The target is a bacterial anti-sigma factor antagonist.

Target sequence: MTVDIAARGPATVAALSGEVDLECSPAVRRALLDALRDGRPVIVDLSLVSYIDSSGIASLVEAYQAARKQGTALMLAAVSPAALRVMQLARLDRVFNIRPTVDDALAVLAQ

Starting nanobody, numbered sequentially along the chain: EVQLVESGGGVVQPGGSLRLSCVASRIFSYIRLAAWYRQTPGNQRDWLATINNAGNADYADSVKGRFTVSRDNAKNTVYLQMNSLRPEDTALYYCRDMIRLYWGQGTLVTVSS

Co-folded model of the target and the binder:
Amino acid sequence: MTVDIAARGPATVAALSGEVDLECSPAVRRALLDALRDGRPVIVDLSLVSYIDSSGIASLVEAYQAARKQGTALMLAAVSPAALRVMQLARLDRVFNIRPTVDDALAVLAQ
Amino acid sequence: EVQLVESGGGVVQPGGSLRLSCVASRIFSYIRLAAWYRQTPGNQRDWLATINNAGNADYADSVKGRFTVSRDNAKNTVYLQMNSLRPEDTALYYCRDMIRLYWGQGTLVTVSS
């Protein structure tokens, strides 16, 4: 599992790759909280995530809560059907601002 | 309520330069993260540049090398220096506070011979 942080337009894109599970969740949490530090909107790109479990989703929830507390936008992009089902079972699919692609999320920031 | 005020727009010949300014209208509002956008009629706003409170900047490929964003923290002002202007740069230019997601009212730039 890797996290790639890069500026894209007005936002920071945090691209997660591989399996996001209990072992990797602390690293994901730290990376996302660091990405929020300067207040720049964050787009979490899940397009290369092969697996995510409840611990991985909890890390996304924590980042979302931190973003809300400081007034920073956080969006998820390219959530797979399998990952979306996990979120739906936890009733978190309506909590996140989910867009089909990173480009769609960037378009939200222009509105 | 915080307002952002853009200024410095006008009419300029191709190859010319303009400097846009963006300031918060309230003395106690600090712009921590600012972006410049532009919009032509009937189109979505296009992102141009972003600058944080430390002065680190990022640019869209379409303006990189021609436009420079900067800031004066003492004046709570963000600038967009536009050089080598082209007719396709004609647009309404907006400043945005990227923390609070406020838009300014826009300043018109027309590049015409």
């Amino acid at each position: 599992m890797t996290v790639d942080i890069a500026a894209r337009g007005p936002a920071t894109v945090a691209a997660l790759s591989g399996e996001v599970d209990l072992e990797c969740s602390p690293a994901v949490r730290r990376a996302l909280l660091d990405a929020l530090r300067d207040g720049r909107p964050v787009i979490v790109d899940l397009s290369l995530v092969s697996y995510i479990d409840s611990s991985g989703i909890a890390s996304l929830v924590e980042a979302y809560q931190a973003a809300r507390k400081q007034g920073t936008a956080l969006m998820l992009a390219a959530v797979s059907p399998a990952a979306l089902r996990v979120m739906q079972l936890a009733r978190l699919d309506r909590v996140f601002n989910i867009r089909p692609t990173v480009d769609d999320a960037l378009a939200v920031l222009a509105q | 309520e915080v307002q952002l005020v853009e200024s410095g727009g006008g009419v300029v010949q191709p190859g010319g330069s303009l400097r846009l300014s963006c300031v918060a209208s309230r003395i106690f509002s600090y712009i921590r993260l600012a972006a410049w956008y532009r919009q032509t009629p009937g189109n979505q706003r296009d992102w141009l540049a972003t600058i944080n409170n430390a002065g680190n900047a990022d640019y869209a490929d379409s303006v990189k090398g021609r436009f420079t964003v900067s800031r004066d923290n003492a004046k709570n002002t963000v600038y967009l220096q536009m050089n080598s202007l082209r007719p396709e740069d004609t647009a309404l230019y907006y400043c945005r506070d990227m923390i609070r997601l406020y838009w300014g009212q826009g300043t018109l730039v027309t590049v015409s011979s």

Every structure and binding outcome here comes from computation rather than experiment.

If p.Arg32Leu, p.Leu33Arg, p.Thr50Leu and p.Ile99Tyr are engineered into the starting binder, our initial template, the target is predicted to find it a far looser partner. In the template, Leu33 rests against target Arg40 and Ile99 against target Gly39, while the mutant has no reliable placement. An arginine at 33 could repel target Arg40, though any of the four substitutions might be responsible.

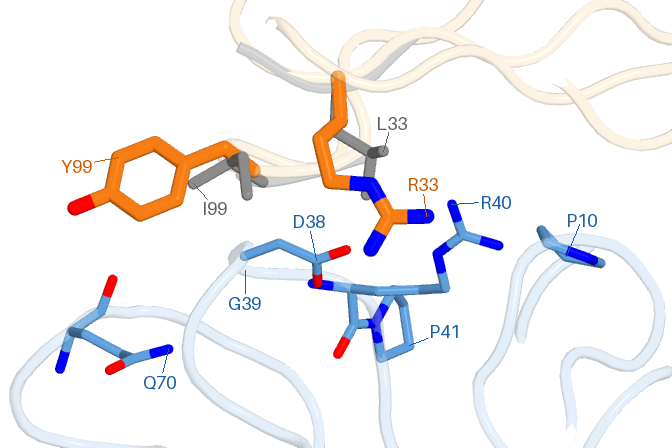
The p.Leu33Arg and p.Ile99Tyr substitutions are overlaid on the template pose near target Gly39 and Arg40, with old side chains gray, new ones orange and target residues blue. Only one of the repeated predictions is pictured each time, with dashes for its possible hydrogen bonds; a bond that most other predictions lack is treated as absent in the text.

After p.Tyr30Ile, p.Arg32Pro, p.Ala54Glu and p.Met98Tyr, predicted affinity stands far below the template's. Of the original residues, only Met98 has a steady contact, with target Pro10, and the mutant cannot be docked with confidence. Proline restricts the backbone and might distort the binder's CDR1 loop, but its effect is not isolated.

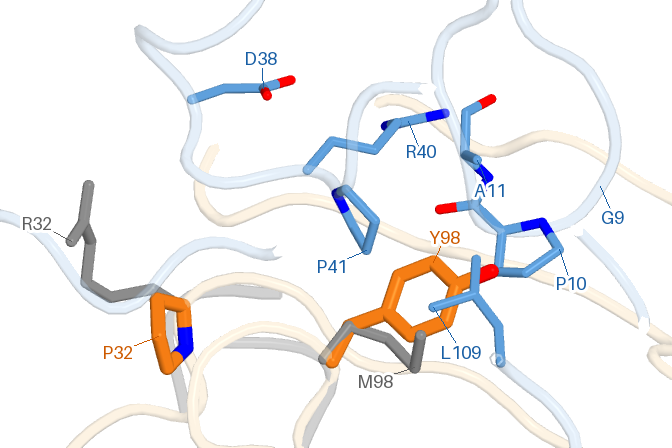
The p.Met98Tyr and p.Arg32Pro substitutions are overlaid on the template pose, with target Pro10, Pro41 and Leu109.

It seems that p.Asn53Gly and p.Met98Tyr together are about neutral for predicted binding, so the template stays. The binder shifts, and Gly53 forms backbone hydrogen bonds with target Gln70 and Gly71, where Asn53 had no lasting contact. Tyr98 lies against target Pro41 and Leu109 instead of Pro10. Binder Leu33 leaves target Arg40 for Pro41, Thr72 and Ala73. The new contacts may simply offset the old.

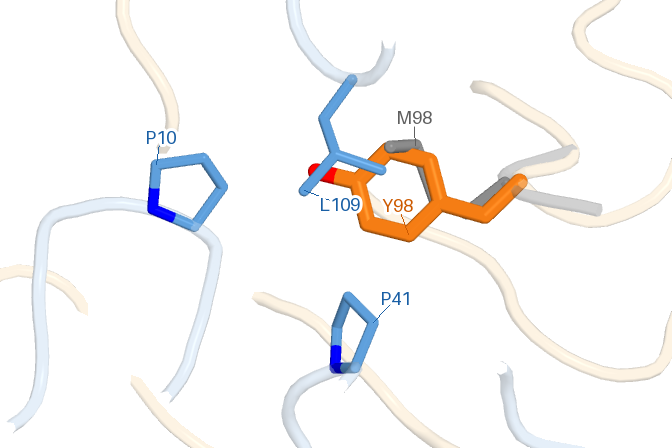
The p.Met98Tyr substitution is shown with target Pro10, Pro41 and Leu109, the old binder overlaid on the new pose.

Next come p.Ala54Glu and p.Asp58Gly: predicted binding improves greatly, and this mutant becomes the template. Asp58 in CDR2 had a salt bridge with target Arg40, whereas Gly58 hydrogen-bonds backbone to backbone with target Asp38. Glu54 reaches target Gln70, which the alanine did not steadily touch.

The pose moves too. Binder Leu33 trades target Arg40 for Pro41 and Thr72, and Met98 leaves target Pro10. Framework Tyr37 swaps its contact with target Ala110 for a hydrogen bond to the backbone of target Leu109. Giving up a salt bridge can evidently pay, perhaps by freeing the binder to sit differently.

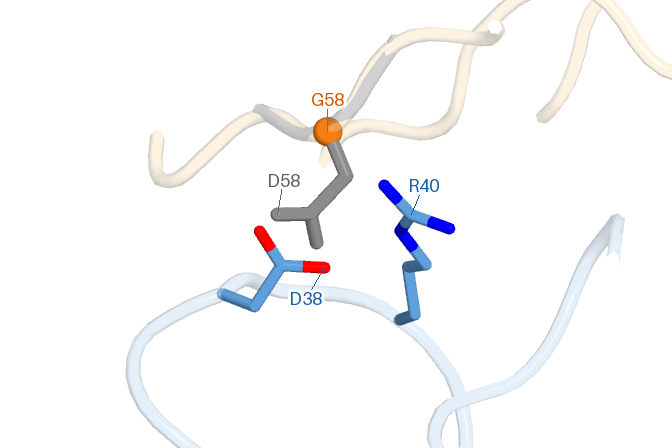
The p.Asp58Gly substitution is shown with target Asp38 and Arg40, the old binder overlaid on the new pose.

Engineered into this template, p.Glu54Ser and p.Ile99Thr loosen predicted binding. Ser54 hydrogen-bonds to the backbone of target Gln70, and binder Asn52 gains a hydrogen bond to target Thr72. However, the glutamate's packing against target Gln70 goes, as does Ile99's faint contact with target Thr72 and Ala73. Exposed hydrogen bonds compete with water and may not repay that lost coverage.

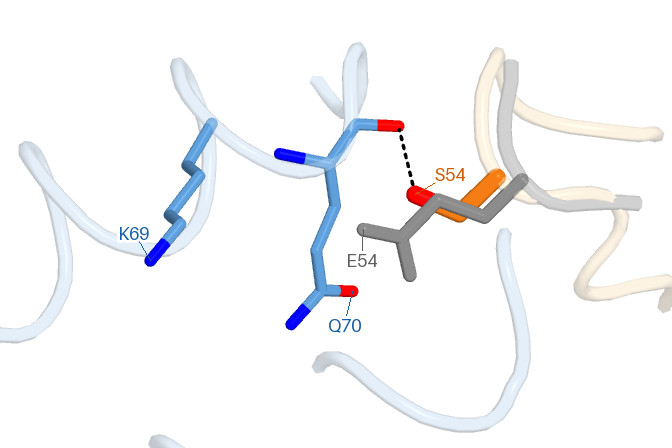
The p.Glu54Ser substitution is shown with target Lys69 and Gln70.

If p.Asn52Asp and p.Tyr59Phe go into the template, the target is expected to hold the binder far more loosely. Asn52 sits against target Gly39 and Tyr59 only grazes target Arg40, yet the mutant finds no dependable pose. One substitution adds a charge and the other removes a hydroxyl, and the contacts do not reveal which matters.

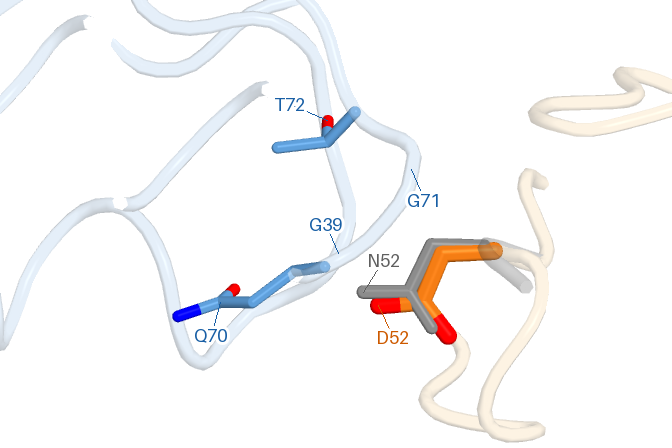
The p.Asn52Asp substitution is overlaid on the template pose, with target Gly39, Gln70, Gly71 and Thr72.

With p.Asn53Gly and p.Asn56Arg, predicted affinity rises above the template's, and both are carried forward. Gly53 extends the backbone hydrogen bonding at target Gln70 to Gly71, plausibly because glycine allows a closer approach. Where Asn56 only brushed the target, Arg56 is long enough to lie along target Arg37 and hydrogen-bond to its backbone, despite their like charges. Binder Arg32 also settles against target Gly71, and Glu54 adds a backbone hydrogen bond with target Gln70.

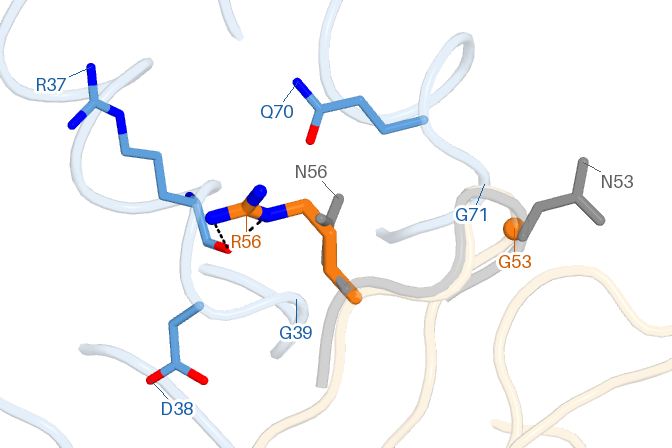
The p.Asn56Arg and p.Asn53Gly substitutions are shown with target Arg37, Gln70 and Gly71.

It appears that p.Arg32Lys and p.Asn52Asp, placed in the new template, are strongly unfavorable to predicted binding. Arg32 touched target Gly71 and hydrogen-bonded to the backbone of target Arg68, close to that residue's positive charge, but Lys32 keeps no steady contact. Asp52 leaves target Gly39 and only skims Arg40. The binder slips toward its original arrangement, with Leu33 back on target Arg40 and Met98 on target Pro10, suggesting that this pair undermines the newer pose.

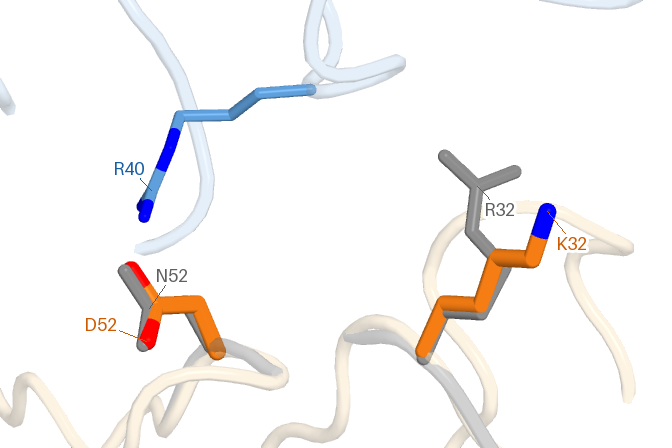
The p.Asn52Asp and p.Arg32Lys substitutions are shown with target Arg40, the old binder overlaid on the new pose.

Now p.Arg32Lys is paired with p.Glu54Gly: predicted binding deteriorates versus the template. Lys32 keeps the contact with target Gly71 but not the hydrogen bond to target Arg68. Gly54 loses both the packing and the backbone hydrogen bond at target Gln70. Serine and glycine at 54 have now both appeared in weaker mutants, hinting that a longer side chain helps there.

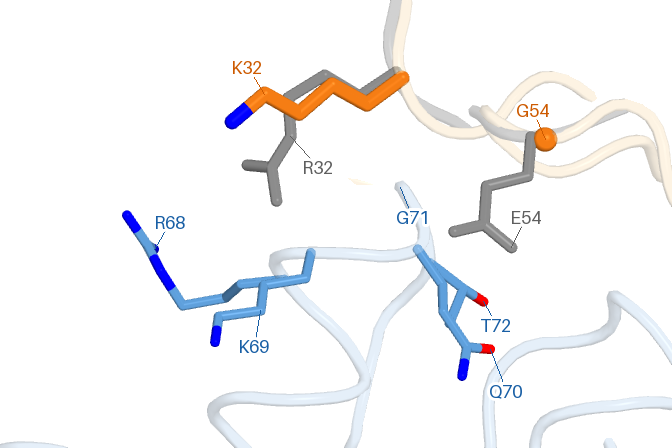
The p.Arg32Lys and p.Glu54Gly substitutions are shown with target Arg68, Gln70 and Gly71.

Introduced into the template, p.Arg32Tyr and p.Arg56Lys weaken computed binding. Tyr32 scarcely reaches target Gly71 and Lys56 only brushes target Arg37 and Gly39, so both arginines' hydrogen bonds to the target backbone disappear. Lysine preserves the charge at 56, so what is missed there may be arginine's broad, hydrogen-bonding tip.

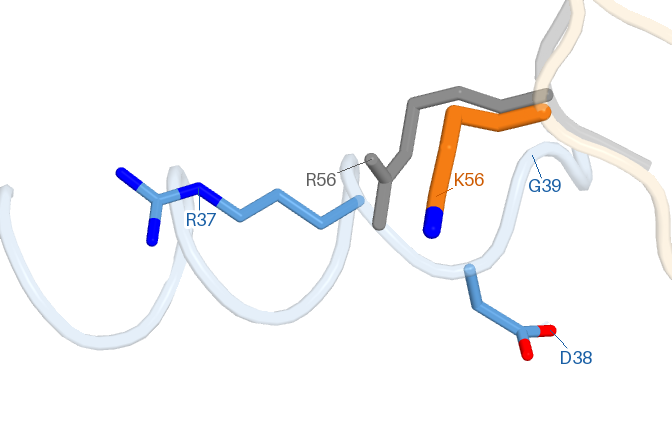
The p.Arg56Lys substitution is shown with target Arg37, Asp38 and Gly39.

If the template receives p.Asn52Gly and p.Ile99Gln, the target is predicted to find it a much weaker partner. No convincing complex emerges. Glycine removes the side chain that rested on target Gly39, and glutamine puts a polar group where Ile99 lightly touched target Thr72 and Ala73. The firmer contact at 52 is the likelier loss, though neither is tested alone.

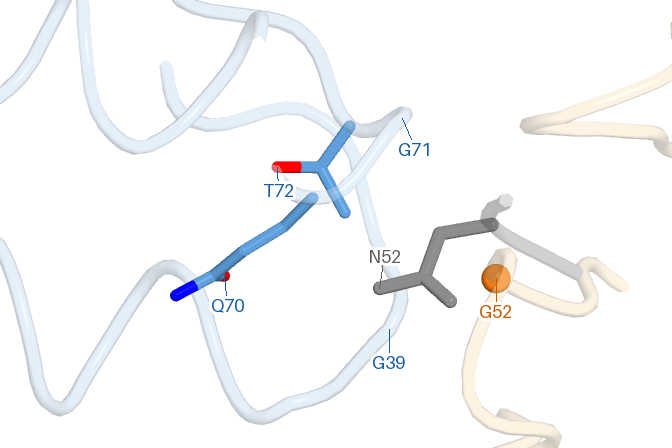
The p.Asn52Gly substitution is shown with target Gly39, Gln70, Gly71 and Thr72.

Modelled affinity after p.Ser29Tyr, p.Tyr30Ile, p.Arg32Lys and p.Met98Tyr stands above the template's, and all four are kept. Positions 29 and 30 have no steady target contact before or after. Lys32 again touches target Gly71 without the bond to Arg68. In CDR3, Met98 reached only target Leu109, whereas Tyr98 spans Leu109 and Pro41, a nonpolar patch suited to an aromatic ring. Binder Leu33 adds target Ala73, and Tyr37 regains target Ala110.

Fuller packing is a reasonable explanation. Still, Tyr98 also appeared in a neutral mutant and a much weaker one, so its value may depend on the surrounding residues.

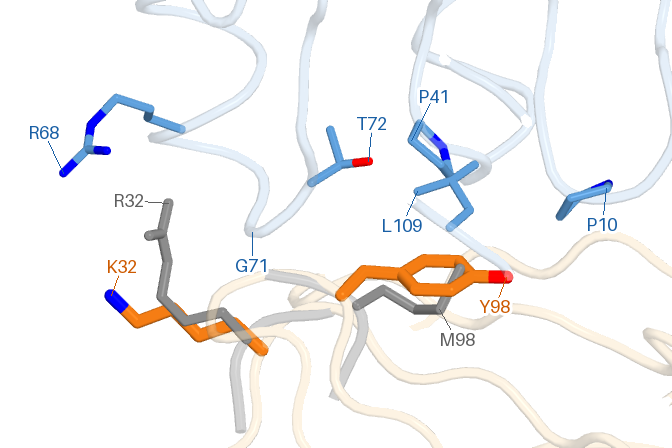
The p.Met98Tyr and p.Arg32Lys substitutions are shown with target Pro41, Arg68, Gly71 and Leu109.

It seems that p.Leu33Ile and p.Tyr59Ile are highly unfavorable to this template's predicted binding. Ile33 retains target Pro41 and Thr72 but misses Ala73, perhaps because it branches closer to the backbone than leucine. Position 59 merely grazes target Arg40 either way. So small a change in contacts does not fully explain so large a drop.

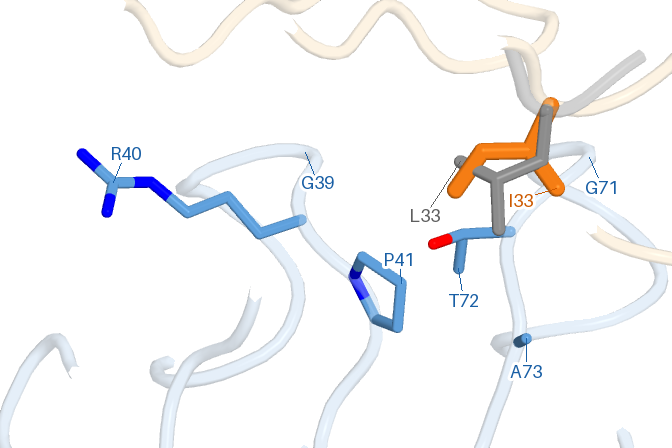
The p.Leu33Ile substitution is shown with target Pro41, Thr72 and Ala73.

Take p.Leu33Pro with p.Gly53Arg: computed binding falls far below the template's. Pro33 touches target Gly71 and Thr72 but gives up Pro41 and Ala73. Arg53 keeps the backbone bond with target Gln70 and loses the one with Gly71. Binder Asn52 gains a hydrogen bond to target Thr72, but binder Lys32, Tyr37 and Arg56 all lose packing. A shorter, rigid residue at 33 and a bulky one at 53 probably spoil the close fit.

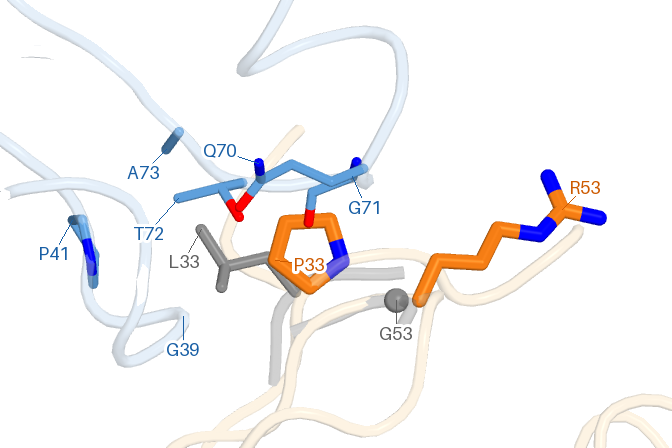
The p.Leu33Pro and p.Gly53Arg substitutions are shown with target Pro41, Gln70, Gly71, Thr72 and Ala73.

Built into the template, p.Lys32Asn and p.Asn52Tyr sharply loosen predicted binding. The original residues rest on target Gly71 and Gly39 respectively, and the mutant has no trustworthy pose. Asparagine may be too short at 32, or tyrosine too large for the space at 52.

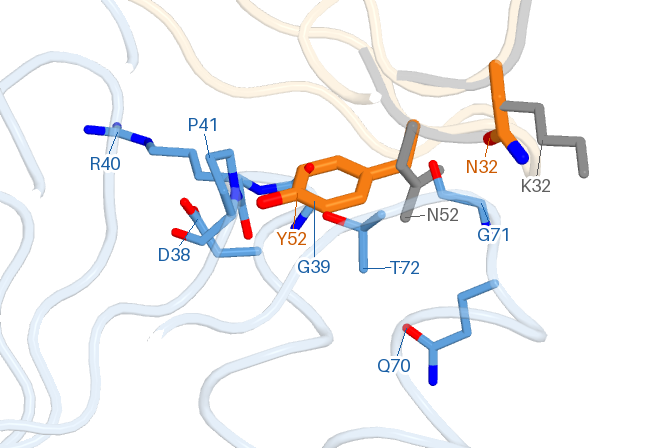
The p.Asn52Tyr and p.Lys32Asn substitutions are overlaid on the template pose, with target Gly39 and Gly71.

If p.Thr50Gly, p.Arg96Leu, p.Tyr98Phe and p.Leu101Tyr are made together, the target is expected to find the binder a far looser partner. Again the placement is uncertain. In the template, Arg96 hydrogen-bonds to the backbone of target Val108, Leu109 and Gln111, which a leucine side chain cannot do. That is a plausible cause, but the mutant also alters Tyr98 on target Pro41 and Leu109, Leu101 on target Val108, and the lightly engaged Thr50.

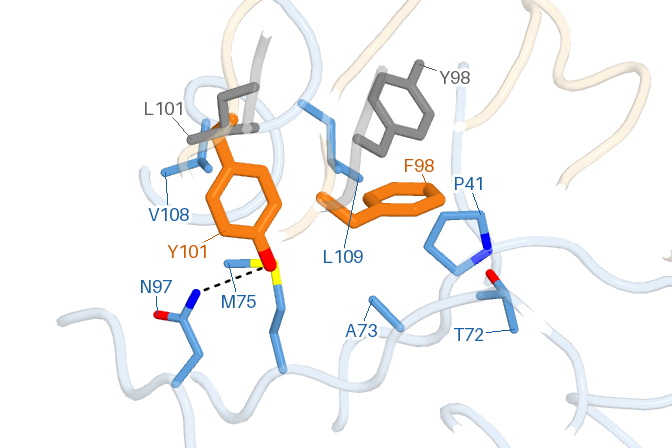
The p.Tyr98Phe and p.Leu101Tyr substitutions are shown with target Pro41, Val108 and Leu109.

Following p.Asn52Asp and p.Arg100Asn, predicted affinity stands above the template's, and the pair is retained. Asp52 rests on target Gly39 just as asparagine did, and position 100 has no steady contact in either form, so the contacts leave the gain unexplained. Both substitutions make the binder less positive, which might suit an arginine-rich target surface. Asp52 also featured in two much weaker mutants, so any benefit it has depends on context.

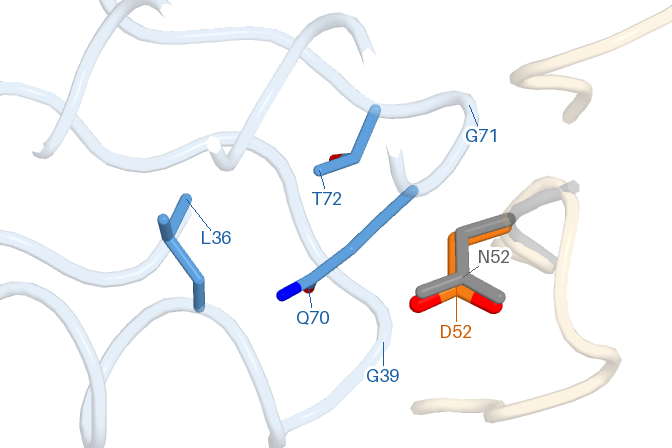
The p.Asn52Asp substitution is shown with target Gly39, Gln70, Gly71 and Thr72.

This last mutant is the best overall, with a confidently modelled interface and far stronger predicted binding than the start. It carries p.Ser29Tyr, p.Tyr30Ile, p.Arg32Lys, p.Asn52Asp, p.Asn53Gly, p.Ala54Glu, p.Asn56Arg, p.Asp58Gly, p.Met98Tyr and p.Arg100Asn.

Final sequence: EVQLVESGGGVVQPGGSLRLSCVASRIFYIIKLAAWYRQTPGNQRDWLATIDGEGRAGYADSVKGRFTVSRDNAKNTVYLQMNSLRPEDTALYYCRDYINLYWGQGTLVTVSS

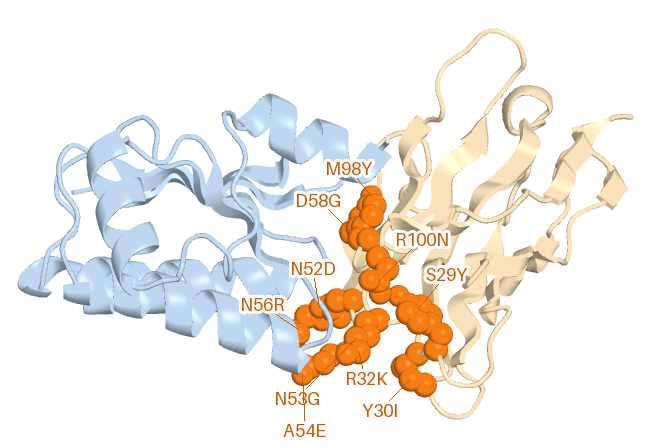
The final complex has the target in pale blue, the binder in pale orange and the side chains that differ from the start as orange spheres.

The predictions favor a binder that fits closely against this target's loops and bonds to its exposed backbone. At the center, they favor Leu33 on target Pro41, Thr72 and Ala73, with aromatic Tyr98 covering target Pro41 and Leu109. In CDR2, they favor a compact Asp or Asn at 52 against target Gly39, and glycine at 53 bonding to target Gln70 and Gly71. Longer side chains suit the edges: Glu54 on target Gln70, Arg56 along target Arg37, and Lys or Arg at 32 on target Gly71. Glycine at 58 accompanies the preferred pose, at the cost of the salt bridge to target Arg40.

The target's C-terminal end is held by binder Arg96, Tyr37 and Trp103, all hydrogen-bonding to its backbone, with Leu101 against target Val108. Binder Trp47 covers target Gly9 and Pro10.

The predictions argue against replacing Leu33 or Arg96, adding bulk at 52 or 53, removing the side chain at 52, and shortening 54. Mutants that replace Tyr59 or Ile99 also fare poorly, despite those residues' light contacts. Since every substitution was tested alongside others, these preferences are best supported in the combinations seen here.